# Nanobody replacements against a bacterial anti-sigma factor antagonist

The starting design is a 126-residue nanobody that lies along the N-terminal strand of its target, a bacterial anti-sigma factor antagonist, and reaches onto the helical surface beside it. All structures and binding effects described here are computed, and none is measured.

Target sequence: MMFSKTVEGDAIRIEISGQLDSMTAPELRPSFEALLQENPKRIVLDLSGLRLIDSSGVGAIVSLFKQVRAAGGAFEVVGVQGQPRSIFQVLRLDRVFNIA

Starting nanobody: QVQLQESGGGLVMTGGSLRLSCAVSGRTLDVLVAAWFRQAPGKEREFVSGMILASGKTYSADSVKDRFTISRDKTKNTVYLQMNSLKPEDTAVYYCAASNHLSVDGNYDESLYDYWGQGTQVTVSS

Co-folded model of the target and the binder:
Amino acid sequence: MMFSKTVEGDAIRIEISGQLDSMTAPELRPSFEALLQENPKRIVLDLSGLRLIDSSGVGAIVSLFKQVRAAGGAFEVVGVQGQPRSIFQVLRLDRVFNIA
Amino acid sequence: QVQLQESGGGLVMTGGSLRLSCAVSGRTLDVLVAAWFRQAPGKEREFVSGMILASGKTYSADSVKDRFTISRDKTKNTVYLQMNSLKPEDTAVYYCAASNHLSVDGNYDESLYDYWGQGTQVTVSS
């Protein structure tokens, strides 16, 4: 699992690739907390490299989404495909994240 | 956008200690991982020790893990390498490096680092 952060104008682009599950999601928690301390105005979460996700991974993303939105920031998800896309559809998160 | 400046290198005798400093400036919030690399004469640059800045989790090459410790001071935006029990084979130019990428298994590959300092010479004499 790889996590990348790029500042693009007023947005922060986050990339997650590989597997996001009970073994890897806890390793992202400190980085998500640090990101939230920046009070980001807009987050673009790029999941194009994400091959596998479970309930722990979904929980981590939903928690980040809720906290960004609660602070008044915008949050969008792009590039989701394969198994993660199917999981998001089953959990009805495709509407929450405005995924086409 | 991120600038790194090493200091603290010099000449030290075998068994001695030295602390290297790396001042981090510019867009410091972009940095997810900081690390030290070294390059001995005639050899390829190799990983020494690294830190995931948000968690403070560290990882080191096996050859140094019992003798070298990476740490940081958030208030000074400075990363340190404490080097103890120095040996002649530790003689090298030491580089500070920073990355906006984080692998949960550790950023061992130098290609993952976007920003590099100029290096500081450490010489360990017999």

Numbering is sequential along each chain and follows no antibody scheme. In CDR3, Asn100, Leu102 and Val104 form backbone-to-backbone hydrogen bonds with target Lys5, Phe3 and Met1, respectively, while His101 hydrogen-bonds to target Ser4. In CDR1, Leu29 touches target Glu38, and Leu32 covers target Phe3 through Lys5. CDR2 rests against target Pro30 and Ser31, and its Lys57 forms a salt bridge with target Glu27.

Each candidate is built on and compared with the reference, the best design up to that point.

## L29R/I52P

Computationally, the candidate carrying L29R/I52P binds more favorably than the starting design. Arg29 keeps the backbone hydrogen bond to target Lys5, adds packing against target Val7 and forms a salt bridge with target Glu38, which leucine only touched. Binder Asp30 gains a hydrogen bond to the target's Val7 backbone, and His101 meets target Met2, while CDR2 loses its salt bridge and its contact with target Ser31.

The new charge pair is a plausible cause. Position 52 has no lasting target contact either way, though proline could contribute through loop shape. Both replacements carry forward.

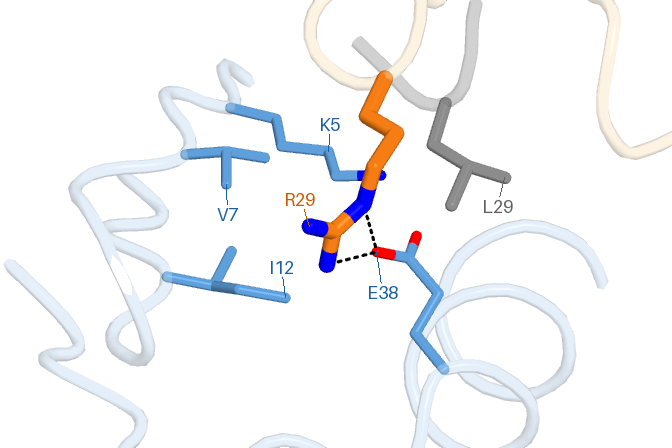
L29R beside target Lys5, Val7, Ile12 and Glu38, with the old side chain gray, the new one orange and target residues blue. The close-ups each come from a single predicted structure, whose polar contacts are dashed; the text counts only contacts that most of the models share.

## R27S/S55K

If R27S/S55K is engineered into the reference, the target is predicted to find it a looser partner. Binder Arg27 hydrogen-bonds to the target's Val7 backbone, and the short serine does not. Lys55 rests on target Pro30 just as Ser55 does. The missing bond may explain the decline, but either replacement could contribute. Neither is kept.

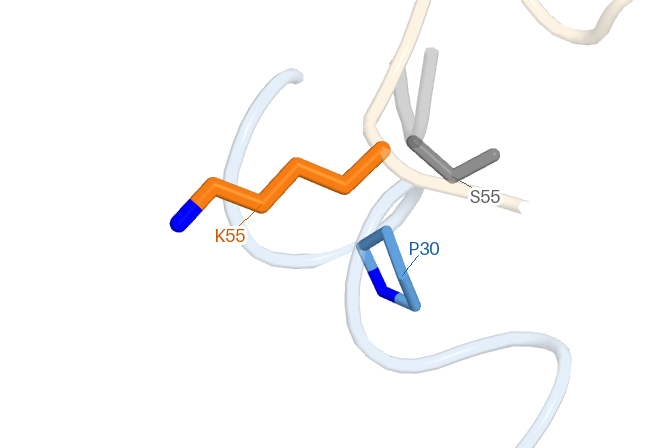
S55K beside target Pro30.

## R27M/N100L

Predicted affinity following R27M/N100L decreases sharply from the reference. Met27 gives up the bond to target Val7, and Leu100 only grazes the strand, losing both of asparagine's hydrogen bonds to target Lys5. Binder Leu32, His101 and Leu112 also lose contacts, which suggests that the fit loosens along the strand. The reference stands.

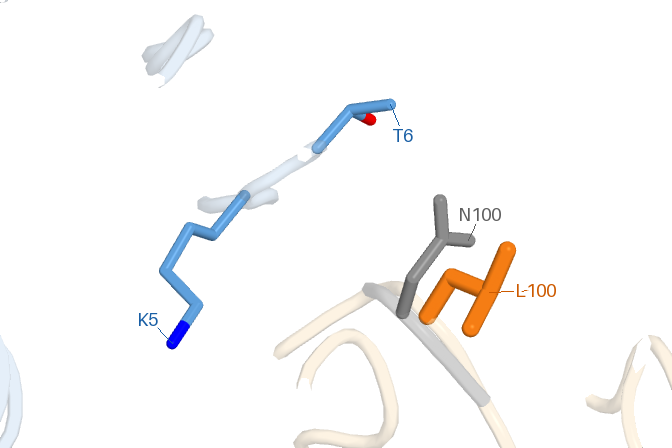
N100L beside target Lys5 and Thr6.

## R27P/L112Y

The candidate carrying R27P/L112Y is computed to bind less favorably than the reference. Pro27 makes no bond to target Val7, while Tyr112 lies against target Met2 as leucine does. A new contact between binder Asp30 and target Thr6 apparently does not compensate, and the pair is dropped.

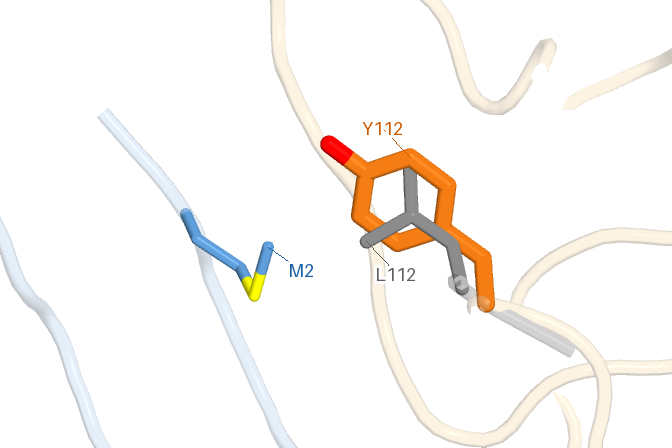
L112Y beside target Met2.

## L32V

With L32V built in, the target is expected to find the nanobody a tighter partner. Leu32 spans target Phe3, Ser4 and Lys5, whereas valine touches only Lys5. Binder Asn100 gains a hydrogen bond to target Thr6, and Leu112 leaves target Met2. The smaller hydrophobic side chain may let the neighboring loop settle better against the strand. This candidate becomes the reference.

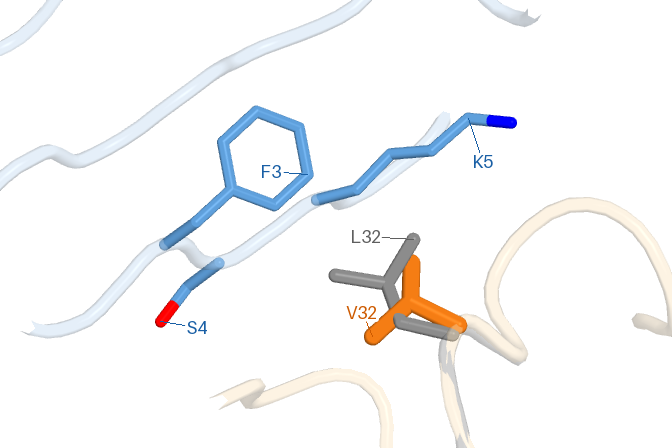
L32V beside target Phe3, Ser4 and Lys5.

## L102V

Modelled affinity following L102V is maintained at about the reference level. Both residues pair with the backbone of target Phe3. Valine also packs against it, a contact leucine lacks in this reference, but binder His101 loses its hydrogen bond to target Ser4. The changes may offset each other, and Leu102 stays.

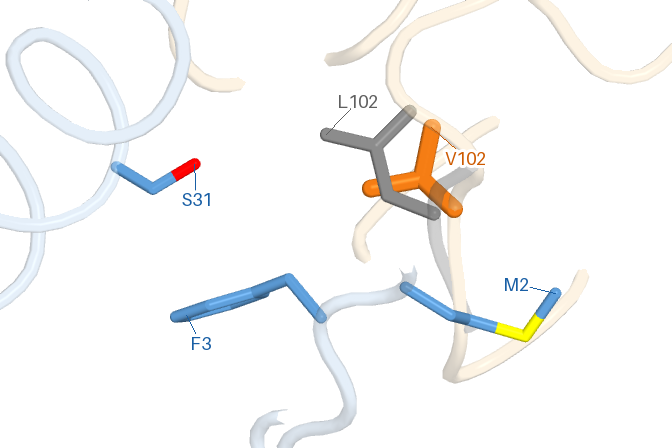
L102V beside target Met2, Phe3 and Ser31.

## R27A/S55W

Computationally, the candidate carrying R27A/S55W binds far less favorably than the reference. Ala27 loses the bond to target Val7, and Trp55 only brushes target Pro30, where serine sits close. The bulky ring may fit this helical surface poorly, although its effect is not isolated. Both replacements are discarded.

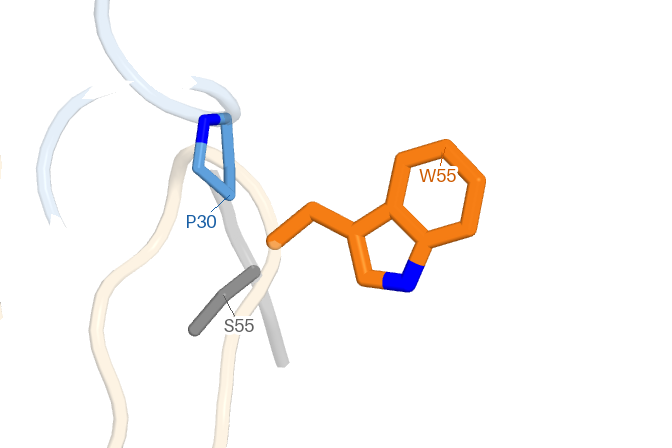
S55W beside target Pro30.

## V32G

If V32G is introduced, the target is predicted to find a much looser partner. Glycine removes the side chain that rests on target Lys5, and the nanobody can no longer be placed reliably. Since valine also outperforms leucine, the position seems to need moderate bulk, and glycine may make CDR1 too flexible as well. Val32 stays.

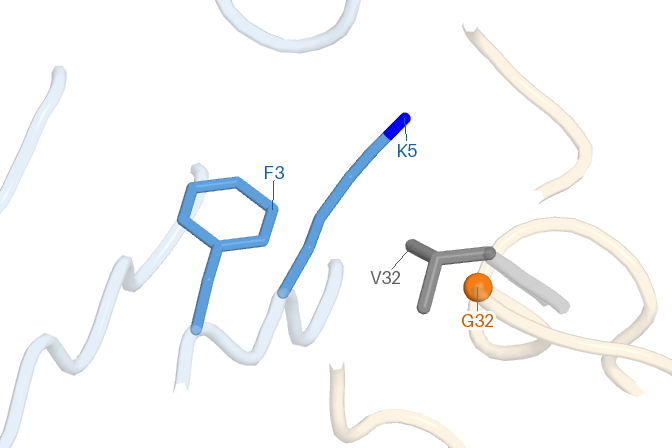
V32G beside target Phe3 and Lys5.

## D30S/N100K

Predicted affinity following D30S/N100K increases over the reference. Binder Ser30 keeps aspartate's hydrogen bond to the target's Val7 backbone. Lys100 keeps the backbone pairing with target Lys5 but loses asparagine's additional bonds to Lys5 and Thr6. Binder Leu102 regains packing against target Phe3, while Arg27 releases target Val7.

The contacts alone do not explain the gain. The pair makes the binder more positive, which may suit a site bordered by glutamates. Both replacements carry forward.

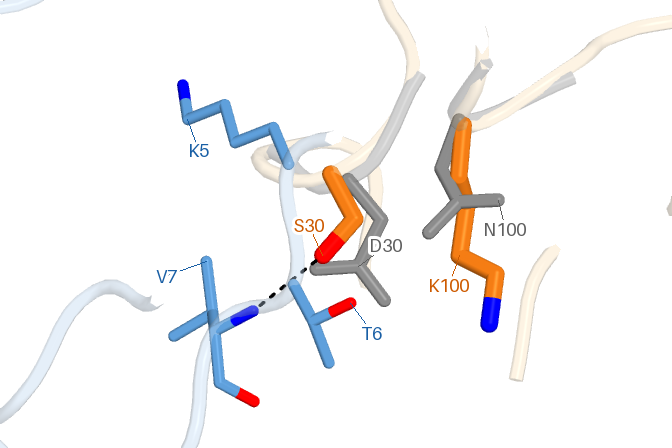
N100K and D30S beside target Lys5, Thr6 and Val7.

## H101D/L102I

The candidate carrying H101D/L102I is modelled as binding far less favorably than the reference. In the reference, His101 lies against target Met2 and Ser4 and hydrogen-bonds to the latter, while Leu102 holds target Phe3. The candidate has no dependable pose, so its contacts are unknown. Exchanging the histidine ring for a short carboxylate is a plausible cause, but isoleucine may share responsibility. Neither is kept.

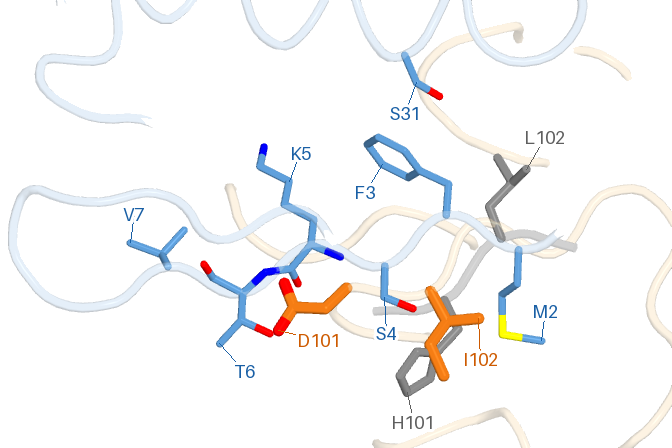
L102I and H101D laid onto the earlier design's pose, with target Met2, Phe3, Ser4, Lys5, Thr6, Val7 and Ser31.

## K100D

With K100D engineered in, the target is expected to find the nanobody a looser partner. Asp100 preserves the backbone pairing with target Lys5, but binder Leu102 loses its packing against target Phe3. This isolated charge reversal suggests that the side chain matters too, through electrostatics or the seating of the loop. Lys100 stays.

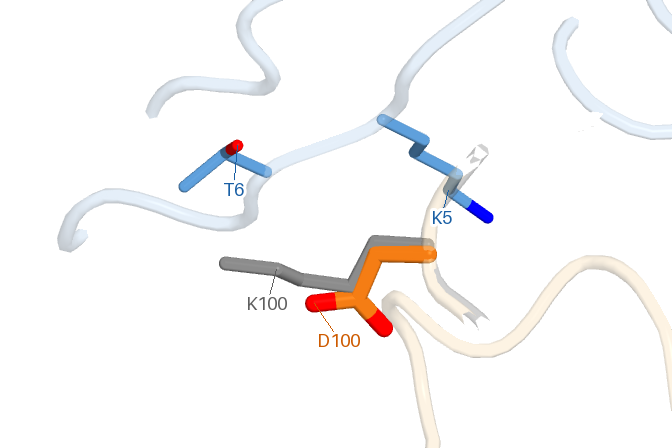
K100D beside target Lys5 and Thr6.

## A54R/H101T

Computed affinity following A54R/H101T falls far below the reference. A long, charged side chain replaces the alanine resting on target Pro30, and threonine replaces the ring that engages target Met2 and Ser4. No trustworthy pose emerges, and either change could be responsible. The reference is unchanged.

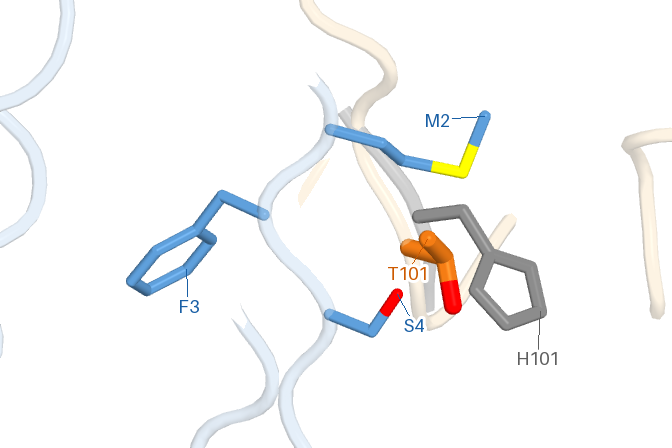
H101T laid onto the earlier design's pose, with target Met2, Phe3 and Ser4.

## R29I/L112I

Computationally, the candidate carrying R29I/L112I binds much less favorably than the reference. Ile29 keeps the backbone bond to target Lys5 and touches target Val7 and Glu38, but cannot form the salt bridge. Ile112 scarcely reaches target Met2, which Leu112 contacts again in this reference, and binder Ser30 loses its bond to target Val7. The result is consistent with a useful charge pair at position 29, without isolating it. The candidate is set aside.

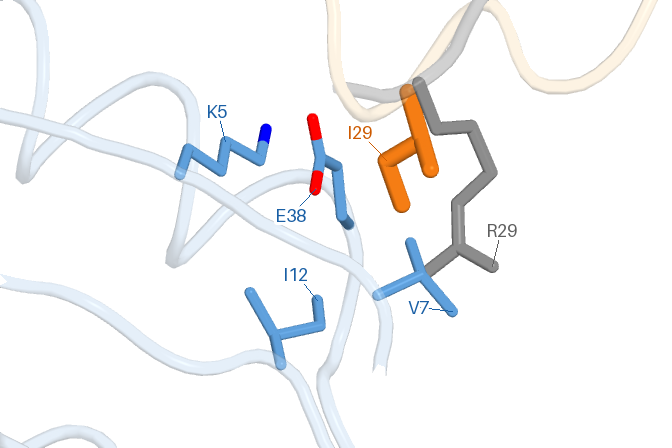
R29I beside target Lys5, Val7, Ile12 and Glu38.

## R29K/L102I

If R29K/L102I is introduced, the target is predicted to find a looser partner. Ile102 reproduces leucine's contacts with target Phe3. Lys29 retains the backbone bond to target Lys5 but loses both the packing against target Val7 and the salt bridge to Glu38. Positive charge alone therefore seems insufficient, and arginine's reach and flat guanidinium group may matter. Neither replacement is retained.

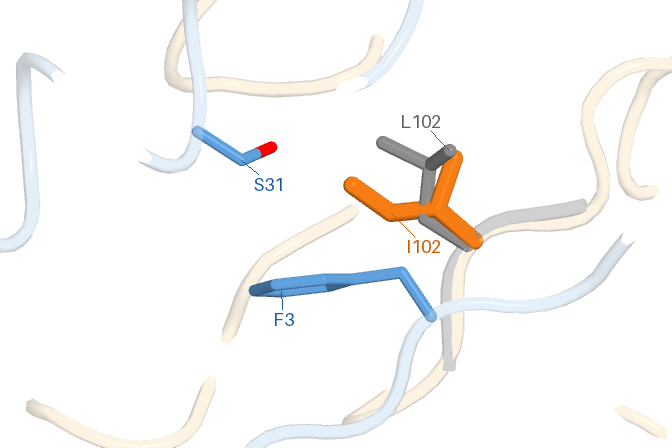
L102I beside target Phe3 and Ser31.

## V104Y

Predicted affinity following V104Y decreases relative to the reference. Tyr104 keeps the backbone pairing with target Met1 and the packing against target Met1 and Glu27, and also reaches target Thr24. However, binder Leu102 loses its packing against target Phe3, so the ring may gain its extra contact at the expense of the fit nearby. Val104 stays.

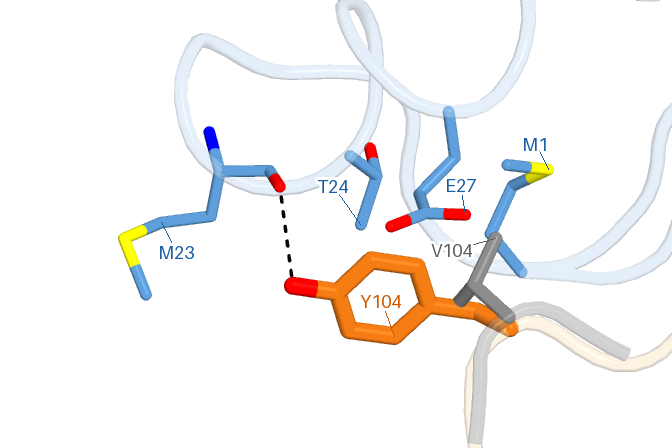
V104Y beside target Met1, Met23, Thr24 and Glu27.

## R29Y/L102V

The candidate carrying R29Y/L102V is computed to bind far less favorably than the reference. Its placement on the target is uncertain, and tyrosine cannot reproduce arginine's salt bridge with target Glu38. Because L102V alone is roughly neutral in an earlier reference, R29Y is the likelier cause. The pair is dropped.

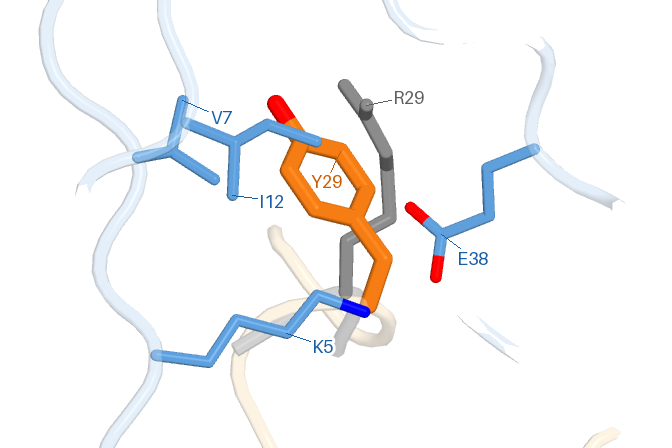
R29Y beside target Lys5, Val7, Ile12 and Glu38.

## L29R/D30S/L32V/I52P/N100K

The best design overall carries L29R/D30S/L32V/I52P/N100K. It is predicted to bind far better than the starting nanobody, with a confidently modelled interface.

Final nanobody: QVQLQESGGGLVMTGGSLRLSCAVSGRTRSVVVAAWFRQAPGKEREFVSGMPLASGKTYSADSVKDRFTISRDKTKNTVYLQMNSLKPEDTAVYYCAASKHLSVDGNYDESLYDYWGQGTQVTVSS

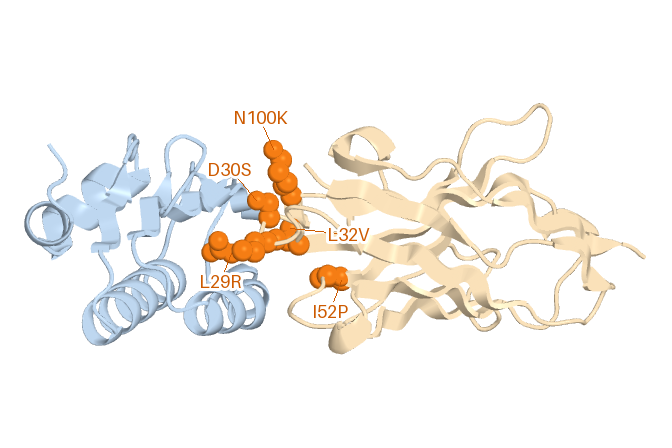
The whole final complex, with the target pale blue, the binder pale orange and the side chains that differ from the start as orange spheres.

## What the target wants from a binder

The predictions favor a CDR3 that pairs with the target's N-terminal stretch through the backbones of binder positions 100, 102 and 104. Along that loop they favor lysine over aspartate at 100, histidine at 101, leucine or valine at 102, and compact valine over tyrosine at 104, with Leu112 against target Met2.

In CDR1 they favor arginine at 29 to reach target Glu38, a small polar residue at 30 bonded to the target's Val7 backbone, and a valine-sized hydrophobic side chain at 32. Small residues at binder positions 54 and 55 appear to suit target Pro30.

The clearest choices to avoid, each tested alone, are glycine at 32, aspartate at 100 and tyrosine at 104. With less certainty, the paired replacements also argue against giving up Arg29 or His101, putting leucine at 100, or adding bulk at 54 and 55. Every candidate that replaces Arg27 fares worse, but each carries a second change, and the best design lacks that residue's hydrogen bond, so keeping it is only a precaution.